Scientist: An arginine near the start of the target chain sits among both antibody chains. The target is an ABC transporter ATP-binding protein from Streptococcus pneumoniae, possibly just one domain.

Target: MATFIGRTNIIPANLEKRSDGAYIVFSDGYALRMPALDQVEEQAIHVSIRPEEFIKDESGDIEGTISDSVYLGLNTEYFIETGFASKIQVSEESTFEEELQKGNRIRLRINTQKLNIFSADGSQNLIKGVNHGM

Starting Fv: VH: QVQLVQSGAEVKKPGASVKVSCKASGYFDDDSIIGWFRQAPGQGLEWIGDIYPDDGGTNYNEIFKGKATMTADTSTNTAYMELSSLRSEDTAVYYCSRYQIIKAENYWGQGTLVTVSS VL: DIQMTQRPDSLSASVGDRVTMSCKSSQSILDSQIQKNYLTWYQQKPGQPPKLLIYWASTRASGVPDRFSGSGSGTDFTFTISSLQPEDIATYYCQNFGFNPVTFGQGTKVEIK

Predicted starting complex, target first:
Amino acid sequence: MATFIGRTNIIPANLEKRSDGAYIVFSDGYALRMPALDQVEEQAIHVSIRPEEFIKDESGDIEGTISDSVYLGLNTEYFIETGFASKIQVSEESTFEEELQKGNRIRLRINTQKLNIFSADGSQNLIKGVNHGM
Amino acid sequence: QVQLVQSGAEVKKPGASVKVSCKASGYFDDDSIIGWFRQAPGQGLEWIGDIYPDDGGTNYNEIFKGKATMTADTSTNTAYMELSSLRSEDTAVYYCSRYQIIKAENYWGQGTLVTVSS
Amino acid sequence: DIQMTQRPDSLSASVGDRVTMSCKSSQSILDSQIQKNYLTWYQQKPGQPPKLLIYWASTRASGVPDRFSGSGSGTDFTFTISSLQPEDIATYYCQNFGFNPVTFGQGTKVEIK
Repeated sequence: MATFIGRTNIIPANLEKRSDGAYIVFSDGYALRMPALDQVEEQAIHVSIRPEEFIKDESGDIEGTISDSVYLGLNTEYFIETGFASKIQVSEESTFEEELQKGNRIRLRINTQKLNIFSADGSQNLIKGVNHGM
Repeated sequence: QVQLVQSGAEVKKPGASVKVSCKASGYFDDDSIIGWFRQAPGQGLEWIGDIYPDDGGTNYNEIFKGKATMTADTSTNTAYMELSSLRSEDTAVYYCSRYQIIKAENYWGQGTLVTVSS
Repeated sequence: DIQMTQRPDSLSASVGDRVTMSCKSSQSILDSQIQKNYLTWYQQKPGQPPKLLIYWASTRASGVPDRFSGSGSGTDFTFTISSLQPEDIATYYCQNFGFNPVTFGQGTKVEIK
């Protein structure tokens, strides 16, 4: 069985407005505060997250299970089931000391400075310059 | 409206290197990708790789690893692709393209003919 | 690598004809989470760079005439010109843009009889 390496993760979600502003809300209820979306109306969205912008973090809010991995030398690509996606791709620099296996649990966080958020139909980029903001 | 202007045609001998530039008329967005492609005479398109100019992240087609080197200079809005150890089979038109994976729009440079002959 | 195979390699048709060509991928390029296919169609005229016509298998790019359309899903895709015009003489390419490496079909050359 060949697993082909994707170029990004595109994950459906919703933009919700709460008392303190806009949130990205994934299908399992995981939510991220996104001030850059405060002036954007509630709608269905697609979140584009590069594999390297999912970061292994034992204190992270995302829990997943490794379903496959592909060793590429300098990097290892992990395929992970989470509550909000049946498969996300996570890229991690390969090391001698740590190799995660199918069935292992992992905790992750998202680098929110590097997200791209689009309307669900893909016609509009809802955040311009999120990566420009310091 | 983004325009991509590439450097002019090059004639090279086998074993030499060539560096093609691609200057954007606007600044690179954080989520922009600059892709490099080639097309040999009378042939189809082949992807060399791409670069995210914002952080320099690259993806290479495996067959070009070690042969192609992509860089970007955000201060001049210019991307570069260098091919080393040129062979006659590298004779092609080289294109840069700016795109984002989600959006239904992209922009292409005019192409740079690289001719490798002995 | 995901191979993209186009059929036919070339075709010849009259102005006003409906023209159809296929593109098959060696593996599904459907993203089941968003229900979209990572498939692009380009038009290329001699001496010019490729021009984007169709994105996500069926979405026309801005400014593209509605005689151009794309359909299909998974591994089987079709590109159609509903009424061929003289300016449509070109080579048409399909592309996988979602998986590394990015790959193109070999192209379908369209000529006027």

Colleague: That is Arg7. Numbering is sequential along each chain; antibody residues are marked HC (heavy) or LC (light), and unmarked residues are the target's. All structures and outcomes here are model predictions, untested by experiment.

Scientist: The first trial combines HC Asp29→Ala, HC Asp30→Ile, HC Asp54→Gly and LC Asp31→Phe. The first two aspartates meet His132, the third pairs with Arg50 and Lys114, and the fourth grazes Ile10. Is complex formation favoured?

Colleague: Strongly disfavoured, by prediction. HC Ile30 finds Phe118 and LC Phe31 finds Phe4 and Ile10, but the pose shifts and salt bridges to Arg7, Arg50 and Lys114 disappear. Hydrophobic contact probably cannot replace them.

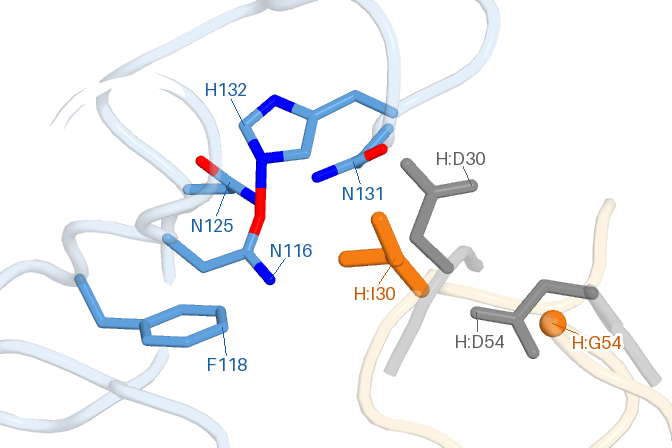
HC Asp30→Ile and HC Asp54→Gly near Phe118 and His132, with the old binder overlaid on the new pose (old side chains gray, new orange, target blue). In every panel, a dashed line is a polar contact in that particular model; the discussion ignores those that don't recur across predictions.

Scientist: HC Asp29→Ser and HC Asp50→Tyr replace a faint His132 contact and a salt bridge to Arg7. Is affinity gained or lost?

Colleague: Predicted affinity falls sharply, and no reliable pose emerges. Removing Arg7's charge partner is the likelier cause.

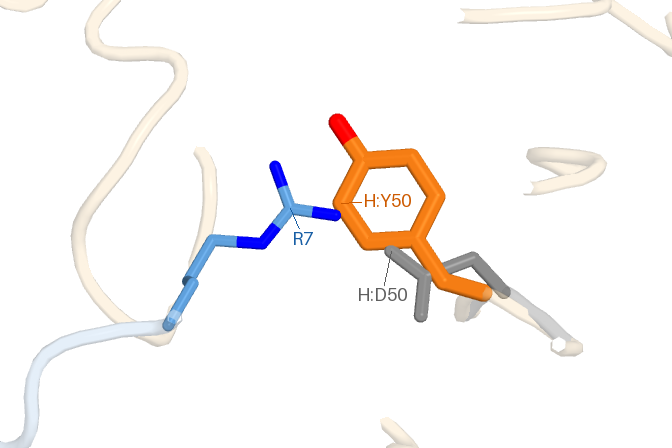
HC Asp50→Tyr beside Arg7, overlaid on the earlier pose.

Scientist: Take HC Tyr27→Phe, HC Asp55→Thr and HC Gln100→Asn. The originals respectively touch His132, bridge Arg50 and Lys114, and brush Asn125. Would binding stay the same?

Colleague: No, it is expected to drop greatly. The placement is uncertain, but threonine cannot supply the charge that suits those two basic residues.

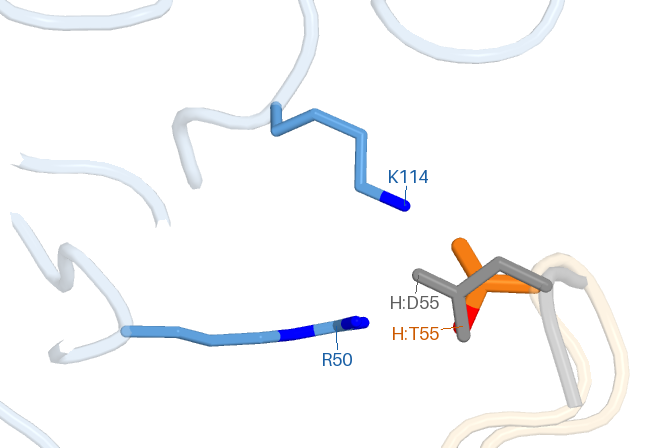
HC Asp55→Thr with Arg50 and Lys114, overlaid on the earlier pose.

Scientist: LC Gln33 hydrogen-bonds to the Lys87 backbone, while LC Pro101 has no lasting contact. Are LC Gln33→Asn and LC Pro101→Thr worth it?

Colleague: Probably not; binding is predicted to fall. LC Asn33 reaches Ala85 and the Ser86 backbone, but the pose moves and LC Val102 leaves Arg7. The proline may have braced that loop.

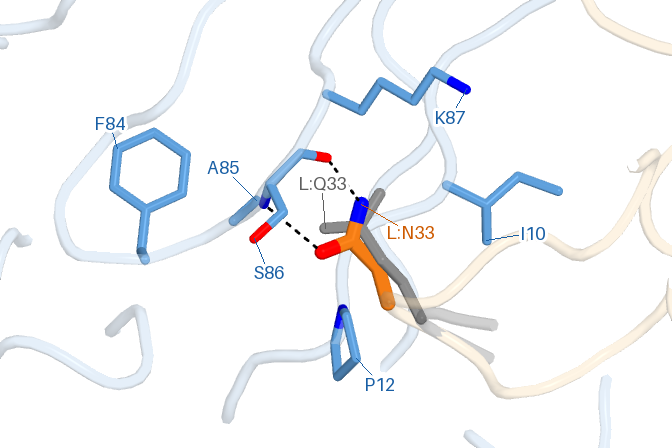
LC Gln33→Asn near Ala85, Ser86 and Lys87.

Scientist: HC Asp30→Ser and LC Trp56→Ile alter a hydrogen bond to the His132 backbone and a ring lying against Ile10. Do they favour the complex?

Colleague: The prediction heavily disfavours it, with no dependable pose. Losing the broad ring may matter, though either mutation could be responsible.

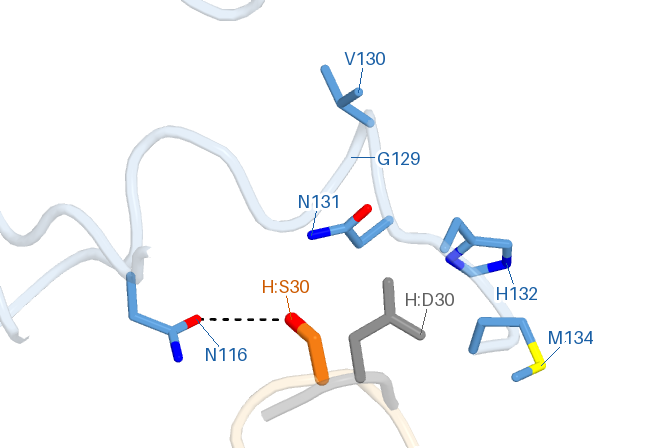
HC Asp30→Ser near Asn131 and His132.

Scientist: HC Asp30→Thr changes that same His132 partner, and HC Lys103→Met replaces a contact with Phe118. Does affinity rise or fall?

Colleague: Predicted affinity rises, making this the current lead. HC Thr30 hydrogen-bonds to Lys128, while HC Met103 has no steady partner. The pose shifts, bringing LC Tyr55 and LC Trp56 against Asp121. That new seating may explain the gain.

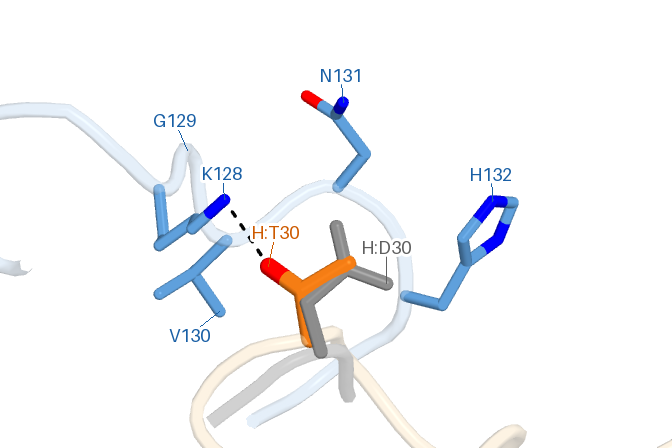
HC Asp30→Thr near Lys128 and His132.

Scientist: Next come HC Gln100→Asn, HC Ile101→Glu and LC Gln33→Asn. The old residues respectively touch Phe118, Arg7 and Thr8, and Ala85 through Lys87. Would binding be unchanged?

Colleague: No, it is predicted to increase, and all three join the current lead. HC Asn100 bonds to the Gly122 backbone, HC Glu101 to Ser48 and Asn116, and LC Asn33 adds a bond to Ser86. Better-matched polar groups plausibly help. Both asparagines appeared in losing trials, so context matters.

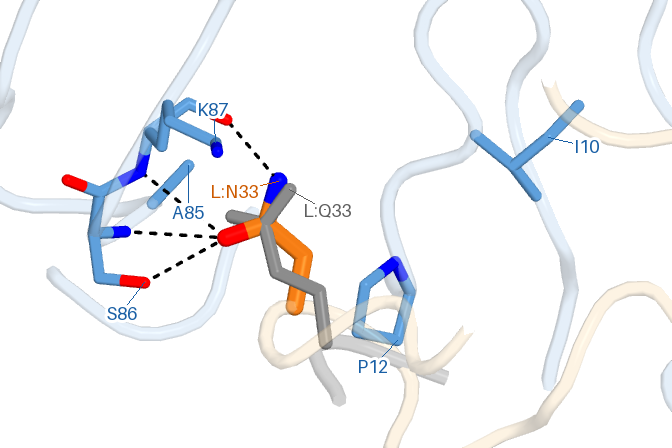
LC Gln33→Asn alongside Ala85, Ser86 and Lys87.

Scientist: Consider HC Ile33→Tyr, LC Ser32→Thr, LC Ile34→Glu and LC Trp56→Tyr. HC Ile33 skims Arg7, LC Ser32 bonds to Ser86, LC Ile34 covers Ile10 through Pro12 and His46, and LC Trp56 meets His46 and Asp121. Worthwhile?

Colleague: Probably not; a large loss is predicted. HC Tyr33 remains marginal and LC Thr32 keeps its bond. LC Glu34 bonds to His46 but puts charge on a hydrophobic patch, while LC Tyr56 only skims Asp121. Those two look the likeliest costs.

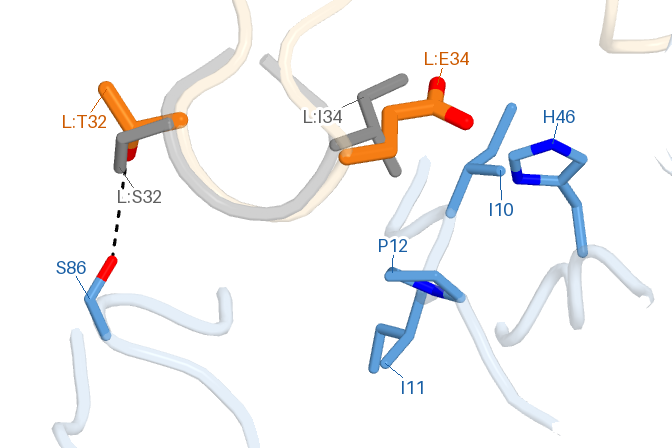
LC Ile34→Glu and LC Ser32→Thr with Ile10, Pro12, His46 and Ser86.

Scientist: What about HC Thr30→Asp, HC Asn100→Arg, HC Glu101→Ile and LC Asn33→Gln? The existing residues bond to Asn116, Gly122, Ser48 and Asn116, and Ser86 and Lys87, respectively. Is the complex favoured?

Colleague: Disfavoured, in the model. HC Asp30 pairs with Lys128, but HC Arg100 makes only glancing contacts, HC Ile101 just meets Thr8, and LC Gln33 keeps only the Lys87 bond. The lost hydrogen bonds apparently outweigh the new salt bridge.

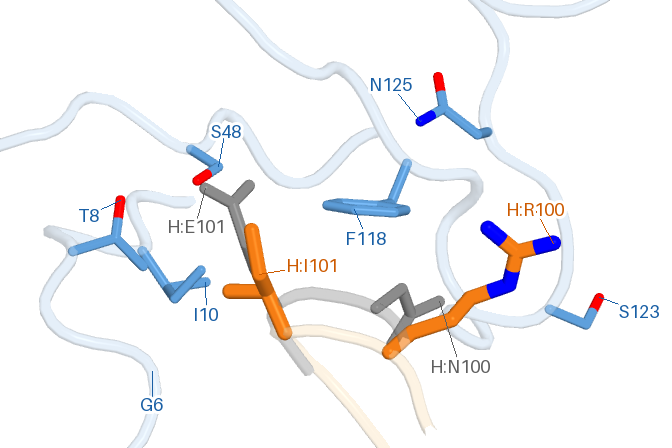
HC Glu101→Ile and HC Asn100→Arg near Thr8, Ser48 and Phe118.

Scientist: LC Trp56→Gly removes the ring against His46 and Asp121, and LC Phe97→Trp enlarges a residue touching Arg7. What happens to affinity?

Colleague: Computed affinity drops steeply. LC Gly56 holds nothing, and LC Trp97 keeps its backbone bond to Arg7 but loses the packing. Both changes probably leave the fit looser.

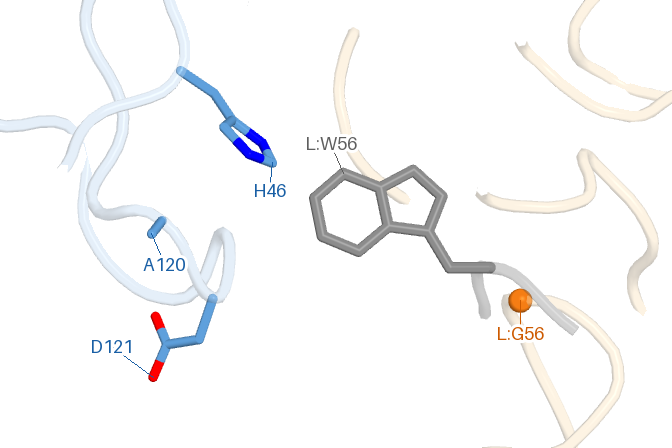
LC Trp56→Gly beside His46 and Asp121.

Scientist: Suppose HC Thr30→Asp, HC Glu101→Ile and LC Asn33→Gln, at those hydrogen-bonding positions, accompany HC Met103→Leu, where methionine has no stable contact. Would binding hold?

Colleague: No, a large decrease is predicted. HC Leu103 reaches Phe118 and Gln124, and HC Asp30 bonds to Arg50 and Asn116, but HC Ile101 and LC Gln33 scarcely engage. The pose shifts and HC Asp50 loses Arg7, which probably compounds the damage.

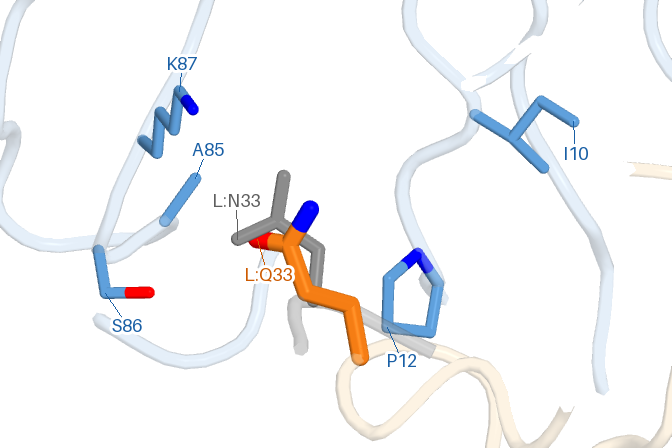
LC Asn33→Gln near Ala85, Ser86 and Lys87.

Scientist: HC Asp55 bridges Arg50 and Lys114, LC Asp31 grazes Ile10, and LC Phe99 lies along Phe4 through Gly6. Are HC Asp55→Pro, LC Asp31→Glu and LC Phe99→Tyr worth making?

Colleague: Probably not; weaker binding is expected. LC Glu31 rests against Ile10, but LC Tyr99 loses Ile5 and HC Pro55 forfeits both salt bridges. As with threonine there, the missing charge is a plausible cause.

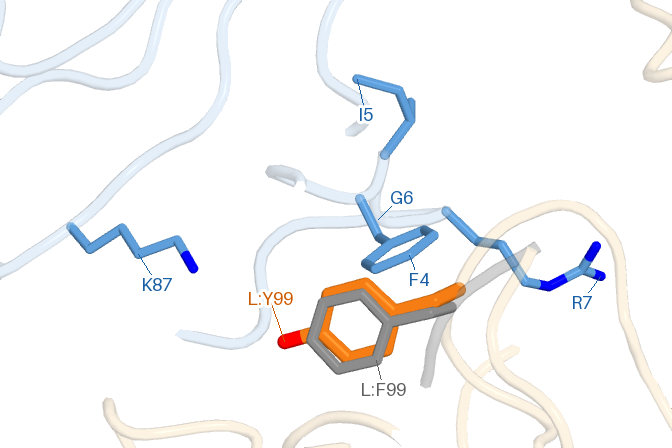
LC Phe99→Tyr near Phe4, Ile5 and Gly6.

Scientist: Now HC Ser32→Tyr, HC Asp54→Thr, HC Gly57→Asp and LC Asp31→Asn. In the current lead, those HC positions have no steady contacts, and LC Asp31 brushes Ile10. Is complex formation favoured?

Colleague: Favoured, by prediction, and this becomes the current lead. HC Asp57 pairs with Arg50 despite nearby Glu52, and LC Asn31 bonds to the Ile10 backbone, perhaps because its amide can donate a hydrogen bond. HC Tyr32 and HC Thr54 just reach Asn131. The two new polar interactions probably contribute, though neither is isolated.

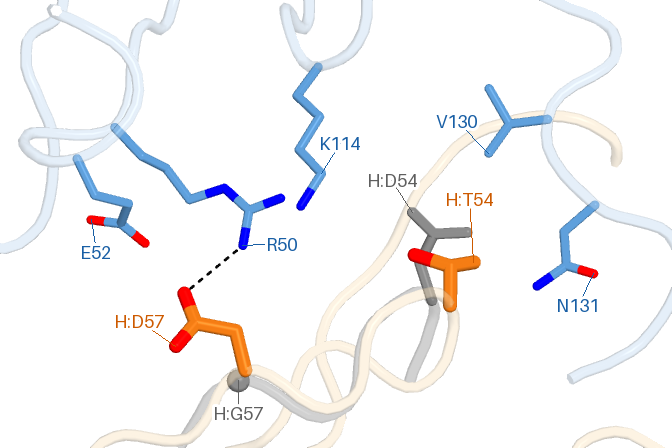
HC Gly57→Asp and HC Asp54→Thr near Arg50, Glu52 and Asn131.

Scientist: Take HC Thr30→Asp, HC Thr54→Asp, HC Glu101→Ile and LC Asn31→Asp. These replace, in order, contacts with Asn125 and Lys128, a light touch on Val130 and Asn131, a bond to Asn116, and the Ile10 backbone bond. Is affinity gained?

Colleague: Much is lost, according to the model. The aspartates make little or no contact, and HC Ile101 touches Arg7, Thr8 and Phe118 without bonding. Lost hydrogen bonds again seem costly, but HC Glu101→Ile always accompanies HC Thr30→Asp, so their effects are inseparable.

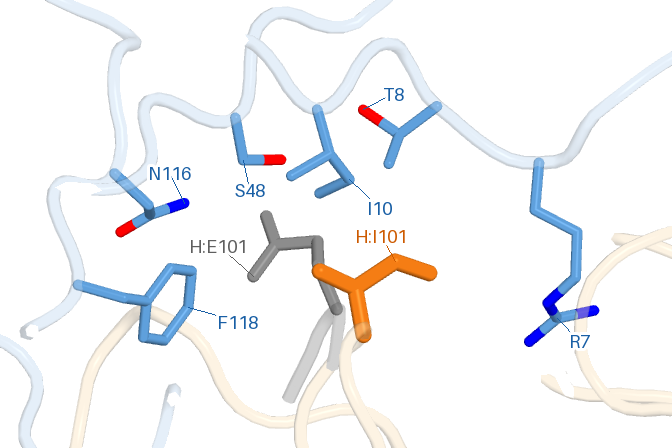
HC Glu101→Ile among Thr8, Ser48, Asn116 and Phe118.

Scientist: LC Asn31→Arg, LC Tyr55→His and LC Val102→Arg change residues contacting Ile10, Asp121 and Arg7, respectively. Would binding stay level?

Colleague: No, it is predicted to fall a long way. LC Arg31 moves to Phe4 and Thr8, LC His55 loses the Asp121 bond, and LC Arg102 meets Ile5. The pose shifts and HC Asp50 releases Arg7, possibly because added positive charge repels that arginine.

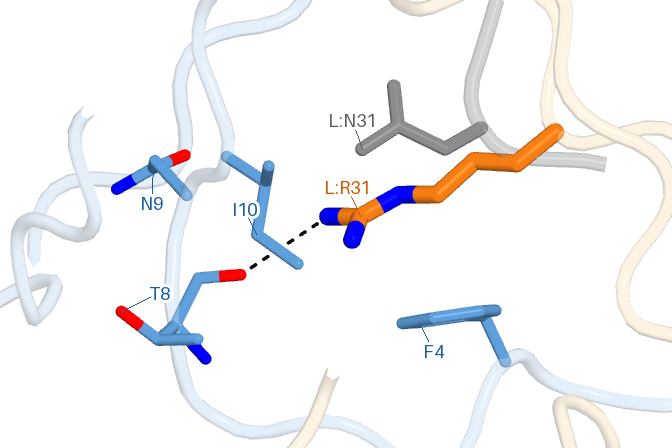
LC Asn31→Arg near Phe4, Thr8 and Ile10.

Scientist: Which design comes out best?

Colleague: The thirteenth trial's, with a confidently modelled interface and far better predicted binding than the start. It carries HC Thr30, HC Tyr32, HC Thr54, HC Asp57, HC Asn100, HC Glu101, HC Met103, LC Asn31 and LC Asn33.

Best design: VH: QVQLVQSGAEVKKPGASVKVSCKASGYFDTDYIIGWFRQAPGQGLEWIGDIYPTDGDTNYNEIFKGKATMTADTSTNTAYMELSSLRSEDTAVYYCSRYNEIMAENYWGQGTLVTVSS VL: DIQMTQRPDSLSASVGDRVTMSCKSSQSILNSNIQKNYLTWYQQKPGQPPKLLIYWASTRASGVPDRFSGSGSGTDFTFTISSLQPEDIATYYCQNFGFNPVTFGQGTKVEIK

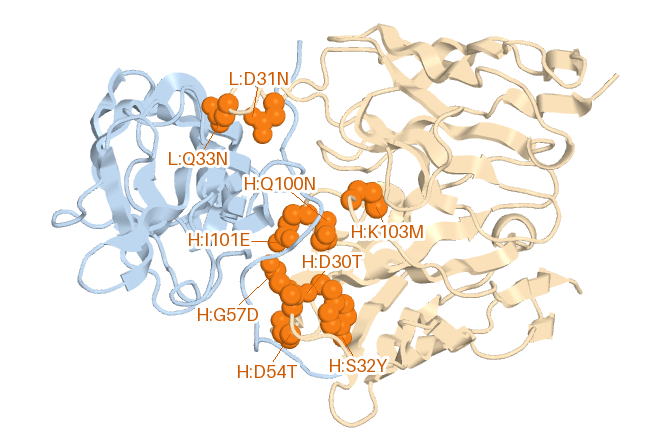
The whole final complex, with the target pale blue, the binder pale orange and side chains differing from the start as orange spheres.

Scientist: What does this target want from a binder?

Colleague: The predictions favour acids at HC 50 for Arg7, HC 55 for Arg50 and Lys114, and HC 57 for Arg50. They favour glutamate at HC 101 facing Ser48 and Asn116, threonine at HC 30, and short amides at HC 100, LC 31 and LC 33. Hydrophobic surfaces suit LC Ile34 around Ile10 and Pro12, and LC Phe99 against Phe4, while LC Tyr55 and LC Trp56 cover Asp121.

They argue against removing the acids at HC 50 and HC 55, shrinking LC Trp56, charging LC 34 or adding arginine near Arg7. Every trial combines mutations, so each single-position preference remains an inference.